# Mutations in a minibinder against a ChlI/MoxR AAA lid domain

The target was a ChlI/MoxR AAA lid domain-containing protein from a Chloroflexota bacterium.

Target sequence: MGPPTQVEALEVLARREHGDPIADLAPVIDIREVIELQEACLQVVAAPAIRTYLVALLEAIRARPDVMLSASMRAGVYLQRAAQAWALFEGRDFVLPDDIKLLAIPVLAHRLGMRGRGKASEMLTEVVSALPIPPLRQH

Starting binder sequence: MFEELKEIAEELAENMDDEERVIVVMALFGPEFKDFFADYDNPALKELREIIEETDDEEEVQLKVAEAMINIFPKRKKRR

Predicted starting complex, target first:
């Protein structure tokens, strides 16, 4: 077998990276793997310090005078689950405070009632910025 | 299995920007996060929202949501 021509080599590389249009339309993930990812997200560790941080965040929001309708503890569960999934997509099996800070706005902003013309996203940015980061060495 | 799933998730993330990743993250728990989909005008999320609203059987919802989520992930050539 002689060495492949440049055209043959390029075709092999294209097929492995791109392929023909029909072959390349295959899903990256199947249904079973989606279900397994959902279950794997729940196995990502949210240490007691992370859960304490999350509760402190919800309490800080509830204490804001510009908040009329605050987030429930159910919204806290949603935020924790989102943070667990985010950590998994980062290649981690544990949640960091930055995961909570990042996801607070997309998860919570639409669940809050603000007084007057206050903006939930700006209020959340302030609360997150002011909240002390917990020690990460405590499991 | 968990380590393999973590690697799969990390590879999926390489093909998503931060906004796409937020969408996927929230969609993974679809039935519990339907309120979060109300403000998103994304065709894949519209399908998810309709499935969750129109289907009462929890096992049927889970399967249909998982099926719909396949189309939320970016498509690419599988590694061989």
């Amino acid at each position: 077998m002689g060495p492949p021509t440049q055209v043959e080599a390029l075709e092999v590389l294209a097929r492995r990276e791109h392929g023909d249009p029909i072959a390349d339309l295959a899903p990256v993930i199947d249904i079973r793997e989606v279900i397994e990812l959902q279950e794997a997200c729940l196995q990502v560790v949210a240490a007691p310090a992370i859960r304490t941080y999350l509760v402190a965040l919800l309490e800080a929001i509830r204490a804001r005078p510009d908040v009329m309708l605050s987030a429930s503890m159910r919204a806290g569960v949603y935020l924790q689950r989102a943070a667990q999934a985010w950590a998994l997509f980062e290649g981690r099996d544990f949640v960091l405070p930055d995961d909570i800070k990042l996801l607070a706005i997309p998860v919570l902003a639409h669940r809050l009632g603000m007084r007057g013309r206050g903006k939930a996203s700006e209020m959340l940015t302030e609360v997150v910025s002011a909240l002390p980061i917990p020690p990460l060495r405590q499991h | 299995m968990f380590e393999e799933l973590k690697e799969i998730a990390e590879e999926l993330a390489e093909n998503m920007d931060d906004e796409e990743r937020v969408i996927v993250v929230m969609a993974l728990f679809g039935p519990e996060f339907k309120d979060f989909f109300a403000d998103y005008d994304n065709p894949a999320l519209k399908e998810l929202r309709e499935i969750i609203e129109e289907t009462d059987d929890e096992e049927e919802v889970q399967l249909k949501v998982a099926e719909a989520m396949i189309n939320i992930f970016p498509k690419r050539k599988k590694r061989r």

Nothing was tested experimentally; all structures and effects on binding are model predictions.

## 1. L5F/F36I/K75E

For the L5F/F36I/K75E variant, predicted binding strength fell sharply from that of the starting design, and no reliable complex emerged. Binder L5, in helix 1, had rested against target E36, L37 and A40. F36, in helix 3, had met target Y78, H110 and R111, while loop residue K75 was peripheral. Crowding at position 5 or loss of the broad ring at 36 may have been responsible.

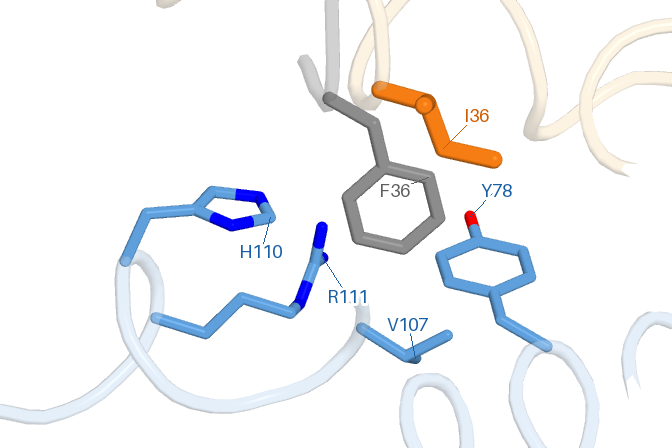
F36I near target Y78, H110 and R111, with the variant laid onto the earlier design's pose (old side chain gray, new one orange, target residues blue). Dashes in these pictures mark polar contacts in a single prediction; the description keeps to bonds found in a majority of the models.

## 2. L12V/M16F/R21A

L12V/M16F/R21A was a large predicted regression from the starting design, with no dependable binding mode. Binder L12 had lain against target V28 and I29, and M16 against F89. Binder R21, in helix 2, had covered target W86 and F89 and formed a salt bridge with E90. Alanine can offer neither that reach nor the charge, although the other two mutations could also have contributed.

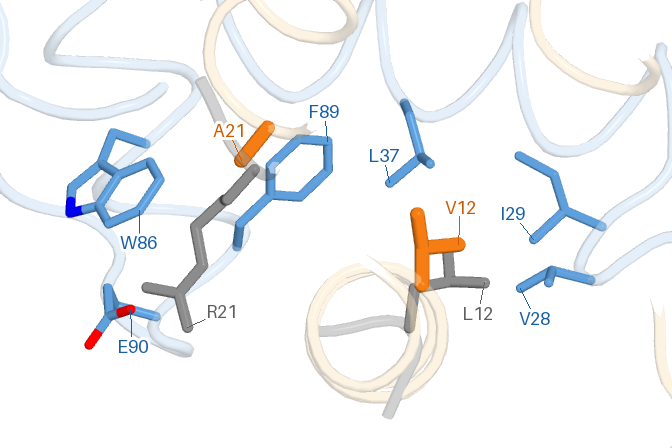
L12V and R21A with target V28, I29, W86, F89 and E90.

## 3. D18V/R21T/A66L

The D18V/R21T/A66L variant was predicted to bind less strongly than the starting design. Binder T21 still touched target W86 and F89 but lacked the salt bridge to E90, and V18 only grazed W86. Binder L66 met target V34, as alanine had. The binder shifted, and its M69, F73 and R76 lost contact with target V34, I29 and V28, respectively. Threonine may have been too short to reach E90, or the larger leucine may have displaced helix 5.

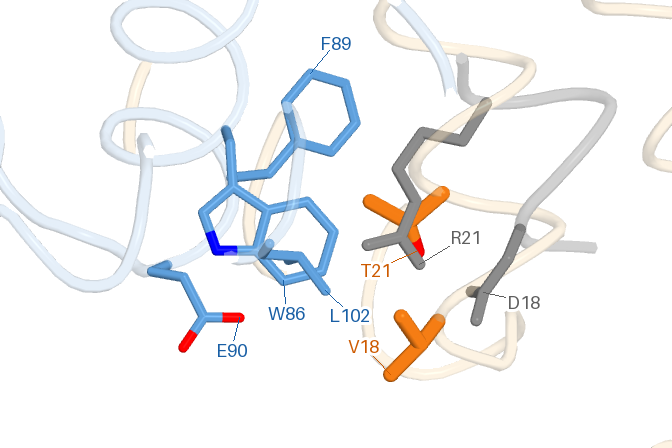
R21T and D18V with target W86, F89 and E90.

## 4. E10Y/L12N/F29Y

With E10Y/L12N/F29Y, the binder was predicted to bind far less tightly and could not be placed with confidence. Binder E10 had contacted target G91, L12 had met V28 and I29, and F29 had sat against C41, L42 and R81. Asparagine at 12 and a hydroxyl at 29 both brought polar groups to largely nonpolar contacts, a plausible cost.

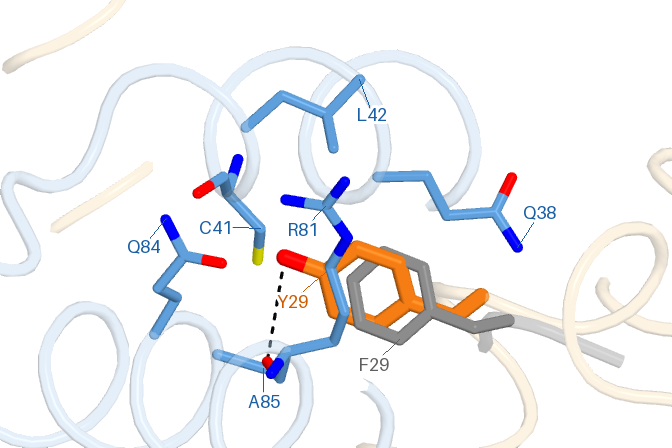
F29Y with target Q38, C41, L42 and R81.

## 5. A9K/M69K/F73Y

A9K/M69K/F73Y on the binder sent predicted binding far below the starting level, leaving no trustworthy pose. Binder A9 had fitted against target L88 and F89, while M69 and F73, in helix 5, had met V34 and I29. These were all hydrophobic contacts, and burying a charged lysine in either of the first two would probably be costly.

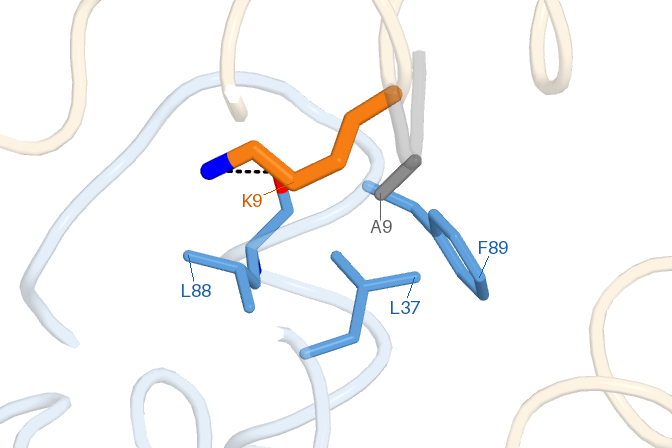
A9K with target L37, L88 and F89.

## 6. F33Y

F33Y yielded a binder predicted to grip the target about as firmly as the starting design. Tyrosine in helix 3 lay against target Y78, as phenylalanine had, and the hydroxyl gained no partner. Elsewhere, binder K6 lost contact with target R92. The preserved ring apparently did the same job, and the mutation was not kept.

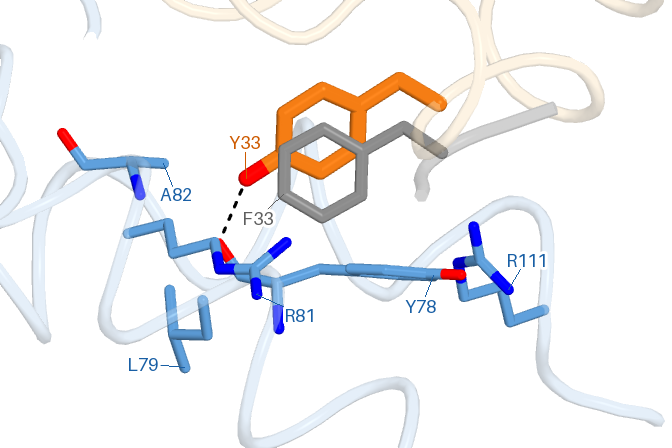
F33Y with target Y78, R81 and A82.

## 7. L28Y/E32F/K77N

For the L28Y/E32F/K77N variant, predicted binding strength shrank greatly, and the placement of the binder became uncertain. Binder L28, in helix 2, had nestled against target Q38 and F89, with a backbone hydrogen bond to Q38. Binder E32 had formed a salt bridge with target R81, and K77 had only skimmed the target. Tyrosine may have been too large for the leucine site, and phenylalanine could not replace the salt bridge.

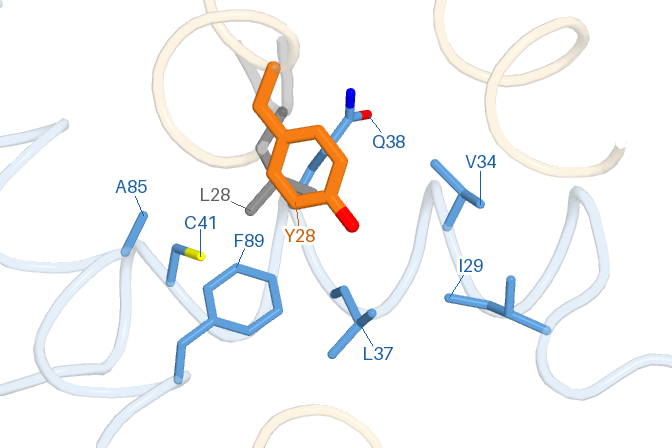
L28Y with target L37, Q38, A85 and F89.

## 8. G30D

G30D was a large predicted improvement on the starting design and became the best design so far. The glycine, in the loop between binder helices 2 and 3, had made no lasting target contact. Aspartate hydrogen-bonded to target H110 and formed a salt bridge with R111, pairing a short acidic side chain with a basic patch.

The binder also repositioned. Its I23 gained contact with target A9, and F29 with Q38 and A85, while binder L5, L12 and L28 lost their packing against target L37, V28 and Q38, respectively. The gain belonged to this one mutation, but probably reflected both the new bonds and the new fit.

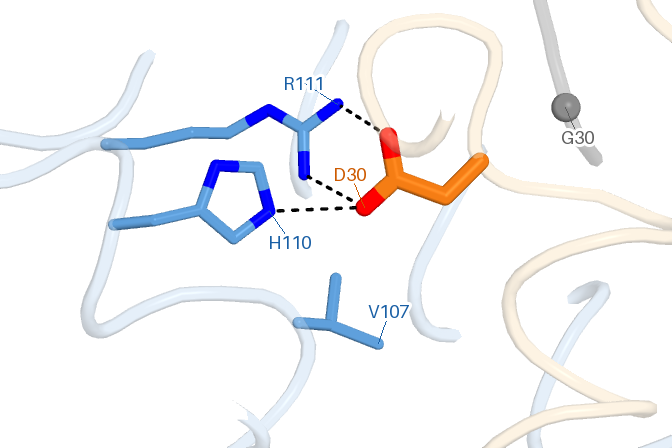
G30D with target V107, H110 and R111, with the old binder laid onto the new pose.

## 9. E10F/E20R/P31I

The E10F/E20R/P31I variant was predicted to bind much less strongly than the best design so far. Binder F10 touched target E90 as well as G91, but R20 made no stable contact, and I31 lost the contact that proline had made with target Y78. The pose moved, and binder D30 lost its hydrogen bond to target H110. The neighbouring proline may have helped hold that loop in place, though its role was not isolated.

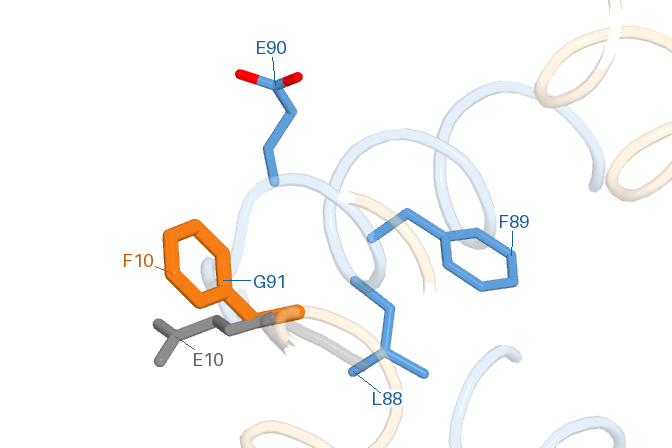
E10F with target F89, E90 and G91.

## 10. K64R

With K64R, the binder was predicted to bind just as tightly as the best design so far. Both lysine and arginine at this helix 5 position only brushed target I31. A charge-preserving swap at the edge of the interface had little to alter, and it was not adopted here.

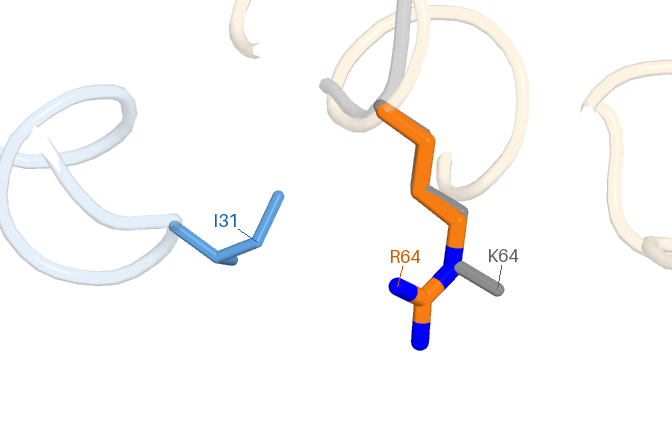
K64R with target I31.

## 11. D18A/Y40F/F73I

D18A/Y40F/F73I left predicted binding level with the best design so far and was not kept. Binder A18 had only slight contact with target W86, and F40 met target L10 as tyrosine had. Binder I73 retained target L13 but lost V12, and I72 lost target L25. Positions 40 and 73 remained hydrophobic, which may explain the tolerance.

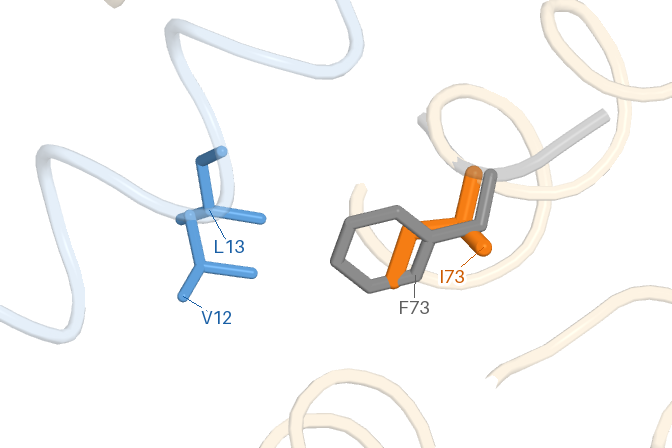
F73I with target V12 and L13.

## 12. E19D/M26Y/E67R

E19D/M26Y/E67R yielded a binder predicted to grip less firmly than the best design so far. The shorter binder D19 lost the salt bridge to target R15. Binder Y26 left the P106/V107 surface that methionine had covered and hydrogen-bonded to target H110, while binder D30 lost its own bond to H110, suggesting competition. Binder R67 gained a hydrogen bond to the backbone of target I29 and contact with V34, apparently too little to compensate.

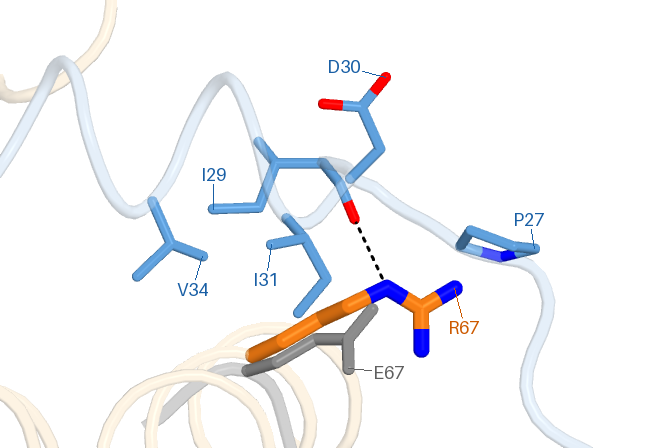
E67R with target I29, D30, I31 and V34.

## 13. E67M

For the E67M variant, predicted binding strength held at that of the best design so far. Glutamate in binder helix 5 had lain against target D30 and I31, and methionine extended this to I29 and V34. Although methionine suited these nonpolar neighbours, the wider contact brought no evident benefit, and the mutation was dropped.

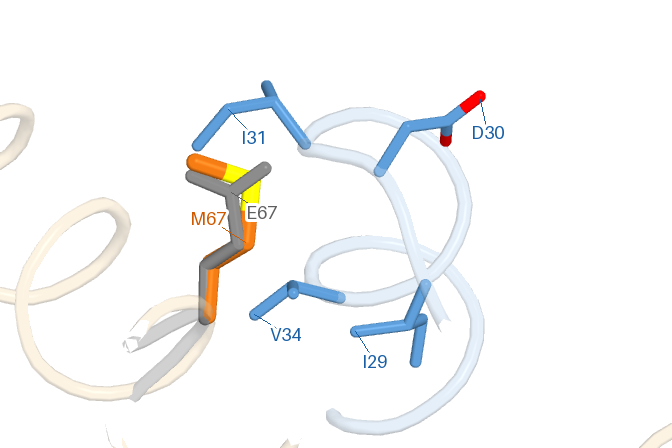
E67M with target I29, D30, I31 and V34.

## 14. E10F/D18E/L28V

E10F/D18E/L28V was a large predicted regression from the best design so far. Binder F10 again touched target E90 and G91, and E18 kept the contact with W86. Binder V28 preserved the backbone hydrogen bond to target Q38 but packed against Q38 instead of F89, and the adjacent F29 lost target L42. Valine may have been too short for this site, but E10F, shared with variant 9, could also have been at fault.

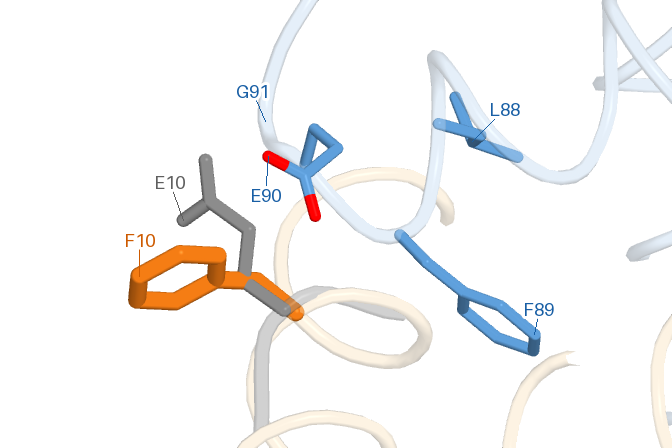
E10F with target L88, F89, E90 and G91.

## 15. E10K/R21Q/K64R

The E10K/R21Q/K64R variant was predicted to bind more strongly than the best design so far and replaced it. Binder Q21 still covered target W86 and F89, with a hydrogen bond to E90 in place of the salt bridge. K10 only lightly touched target L88, F89 and G91, and R64 remained marginal.

Because K64R alone had been neutral, the gain probably came from E10K, R21Q or both. Lysine may have suited the vicinity of acidic target E90 better than glutamate. The contacts did not clearly explain the result, as several were lost, including that of binder V25 with target F89.

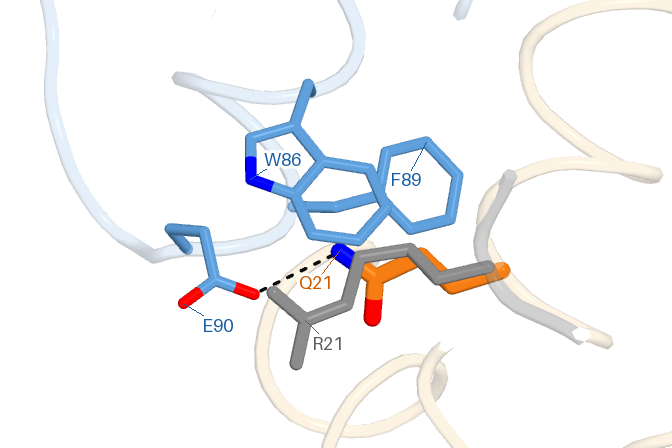
R21Q with target W86, F89 and E90.

## 16. K6R/V25A/K78R

With K6R/V25A/K78R, the binder was predicted to bind less tightly than the best design so far. Binder V25, in helix 2, had contacted target A82, A85, W86 and L103, whereas alanine reached only A82. Binder R6 kept target L88 but lost G91, and position 78 stayed clear of the target. Despite some new contacts elsewhere, binder F2 lost target L88 and D93, and Q21 lost its bond to E90. An underfilled hydrophobic site at position 25 was a likely contributor.

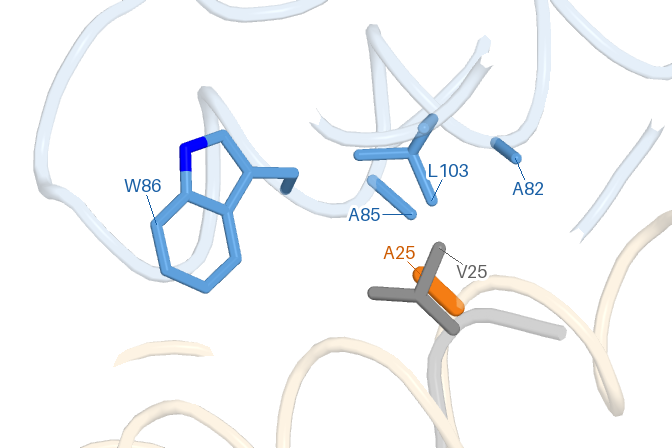
V25A with target A82, A85, W86 and L103.

## Final design and target preferences

The best design overall was variant 15, which carried E10K/R21Q/G30D/K64R. It had a confidently modelled interface and was predicted to bind far better than the starting design.

Final binder sequence: MFEELKEIAKELAENMDDEEQVIVVMALFDPEFKDFFADYDNPALKELREIIEETDDEEEVQLRVAEAMINIFPKRKKRR

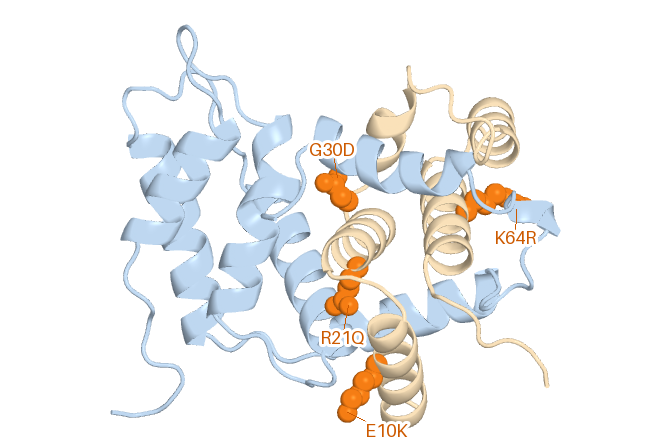
The final complex, with the target pale blue, the binder pale orange and side chains that differ from the start as orange spheres.

The predictions most clearly favored aspartate at binder position 30, facing target H110 and R111. They also favored keeping the hydrophobic face of helix 2: V22 and V25 against target W86 and L103, M26 against P106, L28 against F89, and F29 against C41 and L42. Small A9 in binder helix 1 fitted beside target L88 and F89. Position 21 appeared to need a side chain long enough to cover target W86 and F89 and polar enough to bond to E90, and an acid at 19 appeared to need the length of glutamate to reach target R15.

Designs fared worse when they placed charged or polar groups at nonpolar contacts, resized binder V25 or L28, put an aromatic residue at position 10, or lost the bond between binder D30 and target H110. These cautions came from combined mutations and remain inferences. Single substitutions at binder positions 33, 64 and 67 were tolerated but offered no predicted gain.